# Annotated Variants of a Minibinder against Nitroreductase

The target is nitroreductase from a Planctomycetota bacterium; the sequence used may be one domain of it.

Target sequence: MSDPTLTLPTGREPEAAVDPLFVARWSRRAFRAEPVAEADLRAAFEAARWAASCYNDQPWHFRYATQGNEAHGRAAQTLVEANRVWAEKAPVLGVIFSRRALTKTGAENAWSRFDAGAASAQMALQASMLGLSVHFMAGFDPNAAYEVFGLDPEEWDAIAAFAIGHPGDPAQLPEGYADRETPSPRKPLDEVAQEVSS

Starting minibinder sequence: GEEAAVKILKEIKAKADALEEEVQELQRKGGWSRKLQAVGLELLKALDAILAVVKNSPELSEENAKKFRDYALDLFDEYGNPR

Predicted structure:
Amino acid sequence: MSDPTLTLPTGREPEAAVDPLFVARWSRRAFRAEPVAEADLRAAFEAARWAASCYNDQPWHFRYATQGNEAHGRAAQTLVEANRVWAEKAPVLGVIFSRRALTKTGAENAWSRFDAGAASAQMALQASMLGLSVHFMAGFDPNAAYEVFGLDPEEWDAIAAFAIGHPGDPAQLPEGYADRETPSPRKPLDEVAQEVSS
Amino acid sequence: GEEAAVKILKEIKAKADALEEEVQELQRKGGWSRKLQAVGLELLKALDAILAVVKNSPELSEENAKKFRDYALDLFDEYGNPR
């Protein structure tokens, strides 16, 4: 199931030997209507479950709705219009939340968003290995998301919305979007990591 | 004609530009915060308004429609969708 994710996208060339999965994964907006198999969705969230976290606090929580359920339409309505026009066609919509406070002490968890990001990255990589695409979005209304997904804004930060589905044909996207259905570039590796020797 | 729609688009663009400056200032001060998330959402809503005017203004020349649509979608790609 990882064969589609092993082909390097046009314009992405690694500067070091790395598993092609890390280069081939990118955020698509076009999705096929085919449902995501329950086993595949569970596998993606299982990968998230195994992320490391500060104090093993595991602050991440994914809430999602599948196409065909009333909640999916409500989830789509939490998105800003420029996202809703394409993301509403994804078989799965959701939001990644993170808990504000450490479970043990009740103090603010300064690592909460970092840990949720780690879990989200693992989820997206596993989805890619299964031939799925995950697209995270900042363009959503957090207050609406708390209502749709039934979480307390005093306890949870709504971090990002997400869409999951099989990659679709960009030609089906609204005007102006098809030309943008391309993988983004990265900074040179030397700008990402530098050794300190003294 | 199209001059009225372009005037409206320029006014919304000016609001979006001001919101982008506020986002950048908040980012320089301290990274993510609830205020940054809220101002960021207001920016994205202004971009939505630009897209709505472009969609609902058939009098716009193709050049102007593309110009304002690309402006809005470029900023959406930057601020609205981690890539």

Every structure and every verdict on binding below was computed, and none was measured at the bench.

## L41M

The starting design was the first incumbent. Its Leu41 sat in the binder's second helix, with its side chain against the target's Asp141. The replacement, methionine, is also nonpolar but is longer and more flexible.

Predicted affinity decreased, and the starting design stayed the incumbent. Met41 rested against the target's Phe140 instead of Asp141. Elsewhere, binder Leu51 gained contact with Ala82 and binder Asn81 with Met137, while binder Arg34 lost its hydrogen bond to the backbone of Pro153. That lost bond may have outweighed the new contacts, though the contacts alone do not settle it.

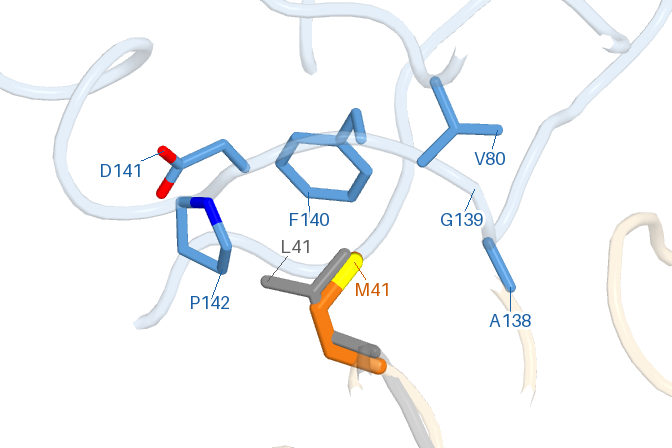
Close-up of L41M, with the old side chain in gray, the new one in orange and target residues including Phe140 and Asp141 in blue. Here and below, any dashes link polar atoms that lie close in one sampled model; the text follows the consensus of the predictions, so the two can differ.

## D48L

Asp48, also in the second helix, lay against the target's Val80 and Glu81. Its side chain hydrogen-bonded to the backbone of Glu81 and Ala82. Leucine is similar in size but carries no charge and cannot form side-chain hydrogen bonds.

This was a far poorer predicted binder, and the incumbent did not change. The model no longer placed the binder on the target with any confidence, so there are no new contacts to read. A plausible reason is that leucine left the polar backbone at Glu81 and Ala82 without its hydrogen-bonding partner.

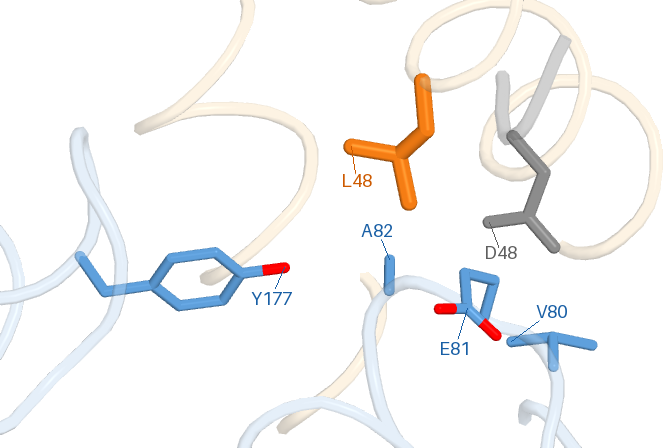
Close-up of D48L, laid onto the earlier design's pose, near target residues Val80, Glu81 and Ala82.

## D74P

Asp74 sat in the third helix, where its negative charge formed a salt bridge with the target's Arg180. Proline has no charge, and its ring restricts the backbone.

The replacement was expected to hurt badly, and the starting design remained the incumbent. Again the model gave no trustworthy placement. Proline generally disrupts a helix when placed within it, so the likely damage was to the binder's own fold as well as to the salt bridge. This variant cannot separate the two.

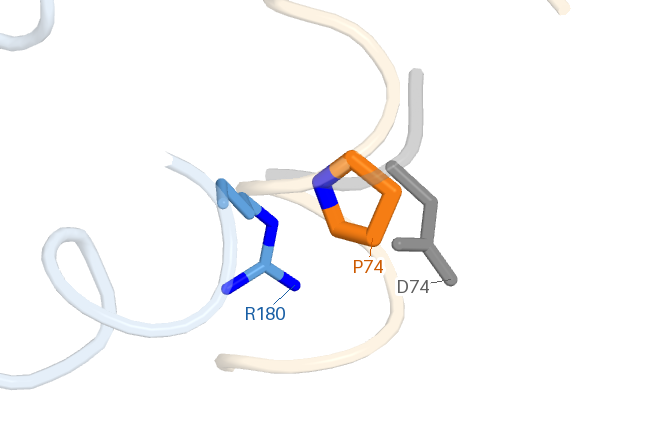
Close-up of D74P beside the target's Arg180.

## E42K

Glu42 was in the second helix but had no lasting contact with the target. Lysine reversed its charge from negative to positive.

Predicted affinity decreased by a large margin, and the incumbent was kept. No reliable pose came out of the modelling. Since Glu42 was not touching the target, the interface contacts do not explain this result. The charge reversal may have disturbed the binder itself, but that is only a guess.

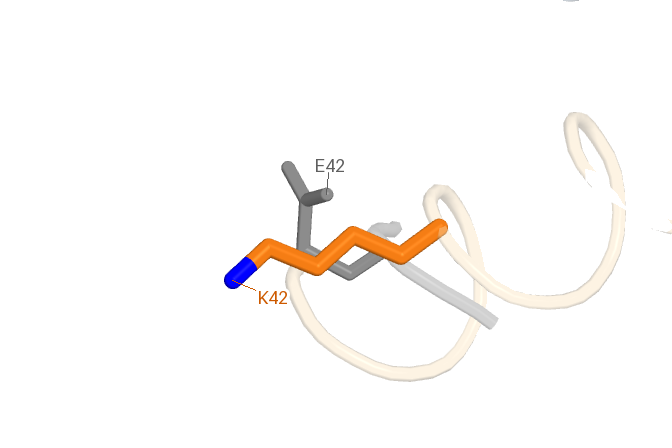
Close-up of E42K, laid onto the earlier design's pose, with no target residue near enough to be drawn.

## Y79W

Tyr79, in the third helix, made only marginal contact with the target's Ala138. Tryptophan kept the aromatic character, enlarged the side chain and removed the tyrosine hydroxyl.

Predicted affinity was essentially unchanged, so the starting design stayed the incumbent. Trp79 had the same marginal contact with Ala138. One aromatic side chain had replaced another at the edge of the interface, which probably left little to gain or lose.

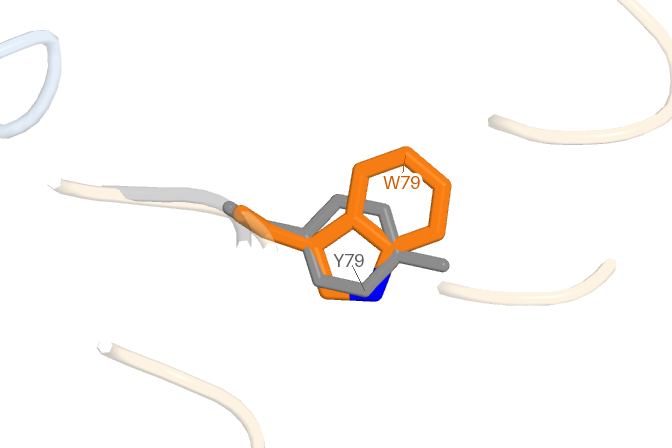
Close-up of Y79W, with no target residue near enough to be drawn.

## L44F

Leu44 faced the target from the second helix, but only grazed Val80, Ala138 and Gly139. Phenylalanine is also nonpolar, and it is larger and aromatic.

This was a far better predicted binder, and it became the incumbent. Phe44 now pressed firmly against all three of those target residues. Binder Trp32 also reached Asp157, Arg34 hydrogen-bonded to the backbone of Trp156, and the backbone of Pro82 bonded to Ser27. Two contacts were lost: a backbone bond between Gly80 and Gly139, and Asn81's bond to Asn83. The likeliest reason for the gain is that the larger nonpolar side chain filled space that leucine had left partly open.

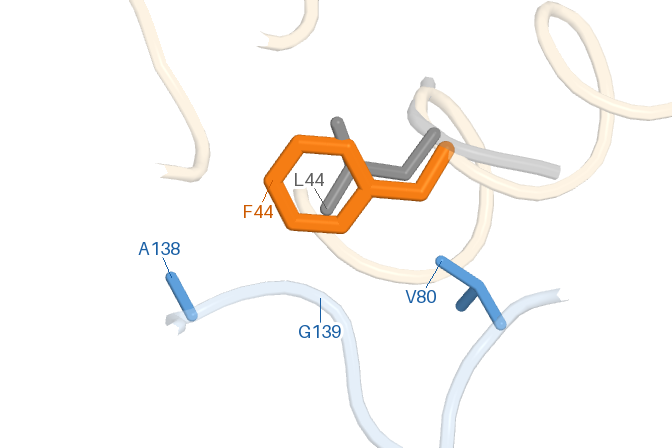
Close-up of L44F against the target's Val80, Ala138 and Gly139.

## P82F

Pro82 sat in the loop after the third helix. It rested against the target's Phe136, and its backbone hydrogen-bonded to Ser27. The replacement was phenylalanine.

Predicted affinity increased, and this variant took over as the incumbent. Phe82 kept the bond to Ser27 and the contact with Phe136, added a backbone-to-backbone hydrogen bond with Phe136, and spread onto Met137, Ala138 and Ala160. Nearby, Gly80 regained its backbone bond with Gly139 and formed another to Asn83, and Arg34 settled against Pro153. Proline lacks the backbone N–H that other residues have, so removing it may have made the extra backbone pairing possible. The wider nonpolar contact may also have helped.

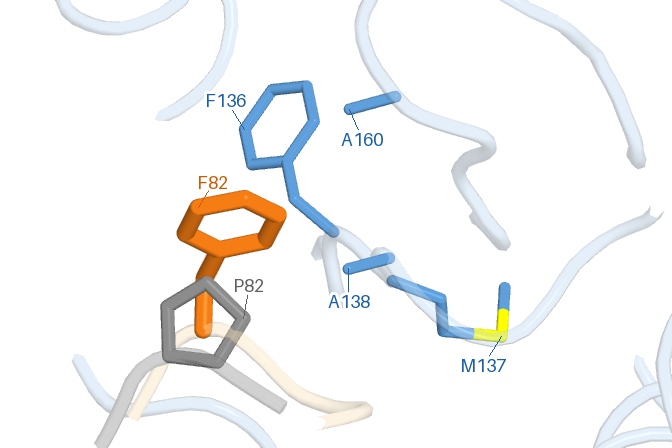
Close-up of P82F near the target's Phe136, Met137, Ala138 and Ala160.

## D77K/N81A

Two replacements were made together. Asp77, in the third helix, formed salt bridges with the target's Arg29 and Arg180. Asn81, in the loop that follows, touched His135 and hydrogen-bonded to it. Lysine reversed the charge at 77, and alanine removed most of the side chain at 81.

The pair was a poorer predicted binder, and the P82F variant stayed the incumbent. Lys77 made only light contact with Arg29, Arg180, Thr182 and Ser184, and Ala81 with Arg29, His135 and Phe136. Lysine put a positive charge near two arginines, while alanine could not replace asparagine's hydrogen bond. Either change could have done the harm, and this variant does not say which.

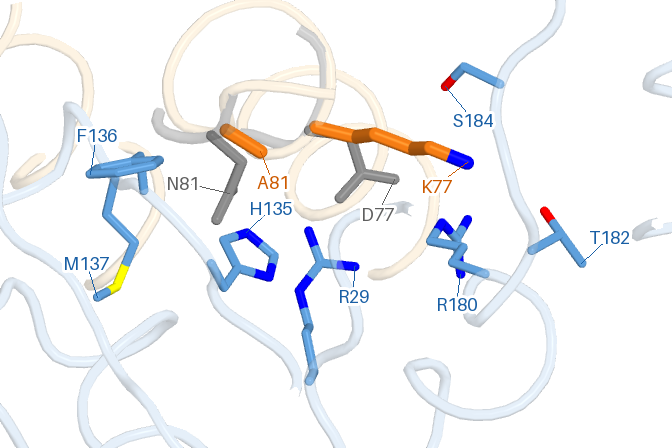
Close-up of D77K and N81A near the target's Arg29, His135 and Arg180.

## D48E

In the incumbent, Asp48 still hydrogen-bonded to the backbone of the target's Glu81 and Ala82 and lay against Glu81. Glutamate has the same charge on a longer side chain.

The replacement was expected to hurt, and the incumbent held its place. Glu48 touched Val80 and Glu81 but hydrogen-bonded only to the backbone of Glu81, losing the bond to Ala82. Arg34 also lost its contact with Pro153. The charge was unchanged, so side-chain length is the likelier cause: the longer acid did not reproduce both hydrogen bonds.

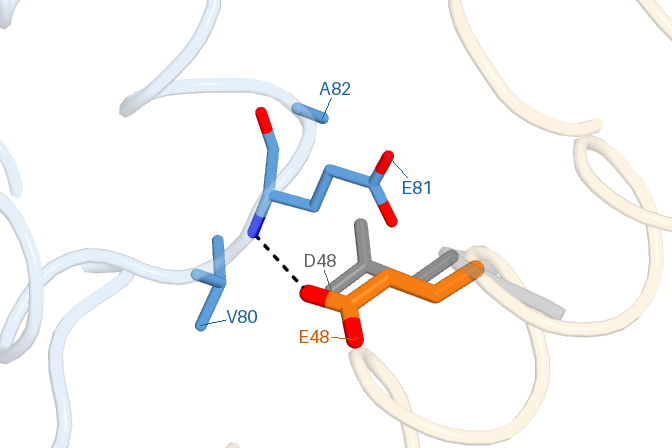
Close-up of D48E at the target's Val80, Glu81 and Ala82.

## G40A/F76N

This variant also carried two replacements. Gly40, in the second helix, had no lasting target contact. Phe76, in the third helix, lay against Val80 and Ala82. Alanine added a small methyl group at 40, and asparagine put a polar side chain in place of an aromatic one at 76.

Together they made a better predicted binder, which became the incumbent. Ala40 still did not touch the target. Asn76 kept contact with Ala82, gave up Val80 and hydrogen-bonded to Asn83. Elsewhere, Trp32 reached Ile159, Asp48 touched Val80 and Leu51 touched Ala82. The new hydrogen bond may have contributed, and alanine generally suits a helix better than glycine does. The two effects were never separated, so neither replacement can claim the gain.

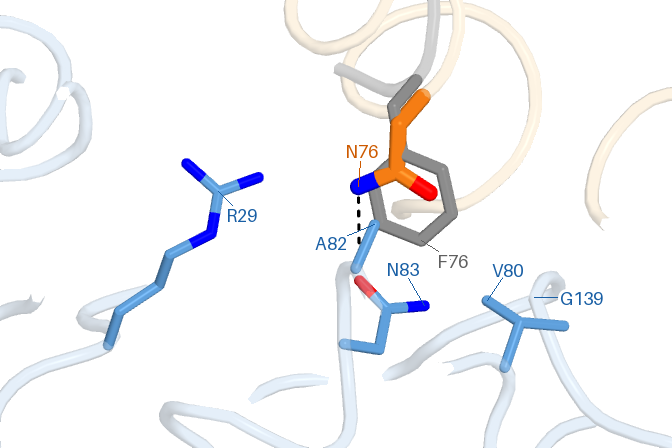
Close-up of F76N near the target's Val80, Ala82 and Asn83.

## F82Q

Phe82 had its two backbone bonds, to Ser27 and Phe136, and its ring covered Phe136, Met137, Ala138 and Ala160. Glutamine is polar and not aromatic.

The prediction barely moved, and the G40A/F76N variant remained the incumbent. Gln82 kept both backbone bonds but touched only Phe136 with its side chain. The unchanged backbone bonds may account for the tolerance, with the wider nonpolar contact counting for less.

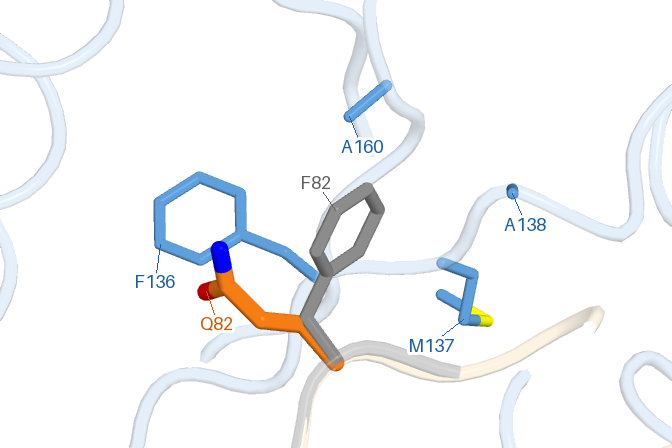
Close-up of F82Q near the target's Phe136, Met137, Ala138 and Ala160.

## R83F

Arg83, at the end of the binder, hydrogen-bonded to the backbone of the target's Thr182 and lay against Ser184. Phenylalanine removed both the charge and the side chain's ability to hydrogen-bond.

Predicted affinity stayed level, and so did the incumbent. Phe83 turned to Ser27 and His135, while Phe82 lost contact with Ala160. New aromatic contact probably made up for the lost polar contact.

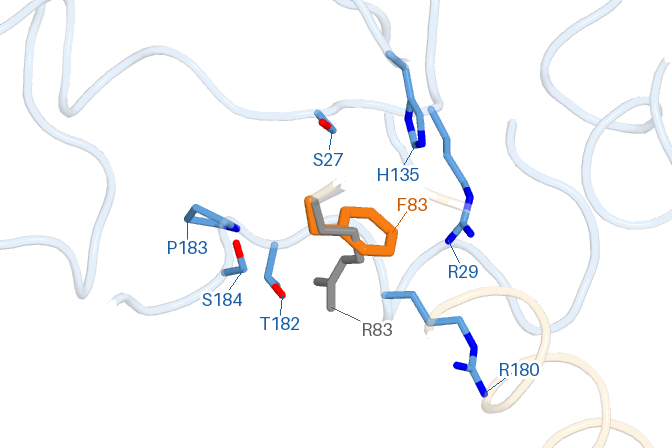
Close-up of R83F near the target's Ser27, His135, Thr182 and Ser184.

## D77W

Asp77 still formed its salt bridges with Arg29 and Arg180. Here it was replaced alone, by a large, neutral aromatic residue.

The variant was predicted to bind about as well as the incumbent, which was retained. Trp77 lay against Arg29 and His135, and Arg83 gained a hydrogen bond to Ser184. Contact over the large ring may have compensated for the lost salt bridges, which therefore do not look indispensable.

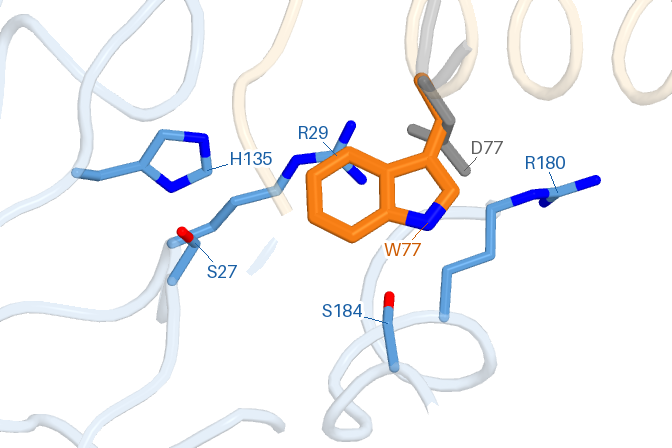
Close-up of D77W near the target's Arg29, His135 and Arg180.

## F82M

Position 82 was tried again, with phenylalanine replaced by methionine, which is nonpolar but flexible and not aromatic. The incumbent's Phe82 had the contacts described under F82Q.

No real difference was predicted, and the incumbent stood. Met82 kept both backbone bonds and the contacts with Phe136, Met137 and Ala138, losing only Ala160. As with glutamine, the preserved backbone bonds offer a reasonable explanation.

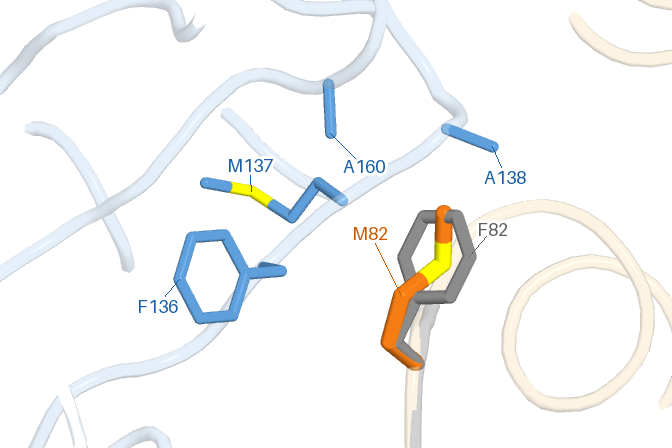
Close-up of F82M near the target's Phe136, Met137, Ala138 and Ala160.

## L73V

Leu73, in the third helix, lay against the target's Gly176, Tyr177 and Arg180. Valine is nonpolar too, but shorter.

This was a poorer predicted binder, and the incumbent was unchanged. Val73 still met Tyr177 and Arg180 but no longer reached Gly176. The smaller side chain probably covered too little of this surface.

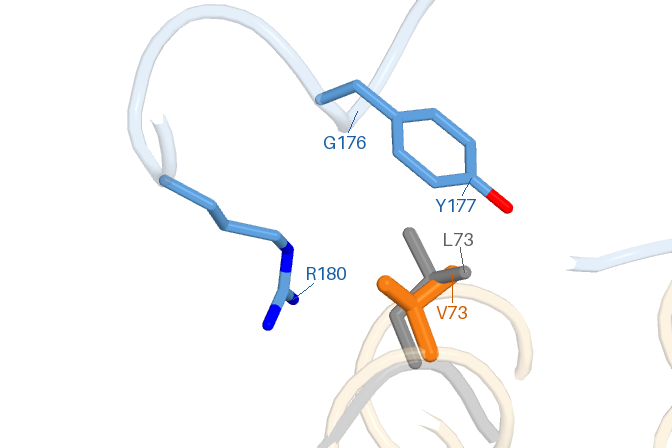
Close-up of L73V at the target's Gly176, Tyr177 and Arg180.

## R69L

Arg69, in the third helix, formed a salt bridge with the target's Glu175 and lay against it. Leucine cannot form a salt bridge.

Predicted affinity hardly changed, and the incumbent kept its position. Leu69 made only slight contact with Glu175 and Gly176. The salt bridge apparently contributed little to the prediction.

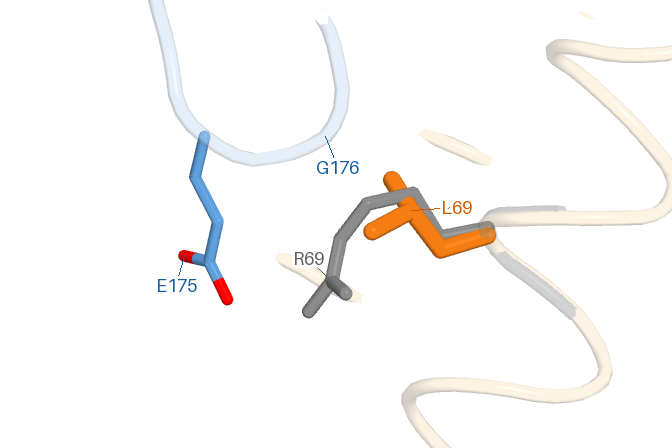
Close-up of R69L near the target's Glu175 and Gly176.

## D48L in the G40A/F76N variant

The replacement of Asp48 by leucine was repeated in the newer incumbent. There, Asp48 touched Val80 and Glu81 and hydrogen-bonded to the backbone of Glu81 and Ala82.

Predicted affinity decreased, and the incumbent was kept. This time the model did place the binder, with Leu48 touching only Glu81. Both hydrogen bonds were gone, and Leu51 lost Ala82. The missing hydrogen bonds are again the likeliest reason.

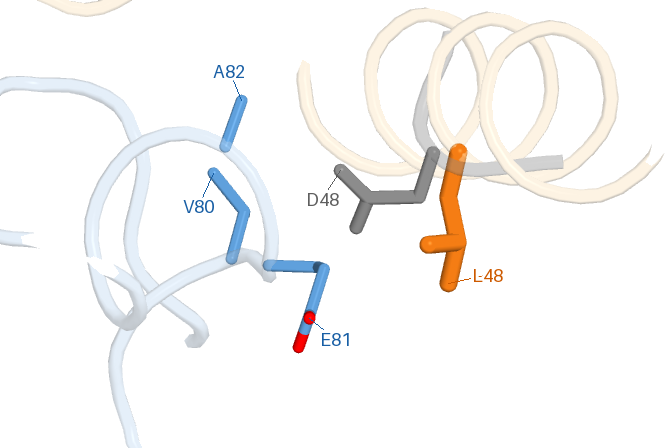
Close-up of D48L near the target's Val80, Glu81 and Ala82.

## The final design

The G40A/F76N variant was never displaced, so it is the final design. It carries L44F, P82F, G40A and F76N, and is predicted to bind far better than the starting design.

Final minibinder sequence: GEEAAVKILKEIKAKADALEEEVQELQRKGGWSRKLQAVALELFKALDAILAVVKNSPELSEENAKKFRDYALDLNDEYGNFR

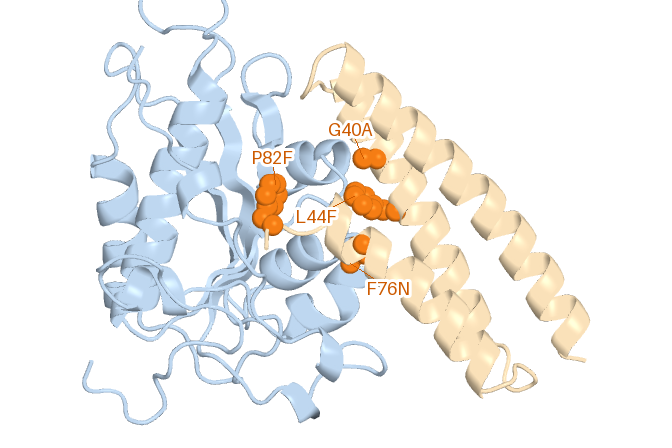
The whole final complex, with the target in pale blue, the binder in pale orange and the side chains that differ from the start as orange spheres.

## What this target wants from a binder

The predictions favor a large nonpolar side chain at position 44, against the target's Val80, Ala138 and Gly139. Phenylalanine far outranked leucine there. Nearby, position 48 favors aspartate, which hydrogen-bonds to the backbone of Glu81 and Ala82. Leucine was poorer in two different incumbents, and glutamate was poorer too, so neither similar size nor the same charge was enough.

Nonpolar positions 41 and 73 favor leucine: methionine ranked lower at 41, and valine at 73. At position 82, phenylalanine outranked proline, but glutamine and methionine matched phenylalanine. All three kept backbone bonds to Ser27 and Phe136, so the backbone pairing may matter more than the side chain.

Salt bridges deserve a case-by-case view. Losing the one at 69 cost little, and tryptophan at 77 made up for losing two. Lysine at 77 is best avoided near Arg29 and Arg180, though it was tried only alongside N81A. Position 74 faces Arg180, but only proline was tried there, which warns against breaking the helix more than it proves the need for a charge.

Positions 79 and 83 tolerated aromatic replacements. Alanine at 40 and asparagine at 76 are favored as a pair, with their separate effects unknown. Lysine at 42 is to be avoided, even though the contacts do not show why. Trp32, Arg34, Gln37 and Asp70 also touch the target in the final model, but none was varied, so their importance remains untested.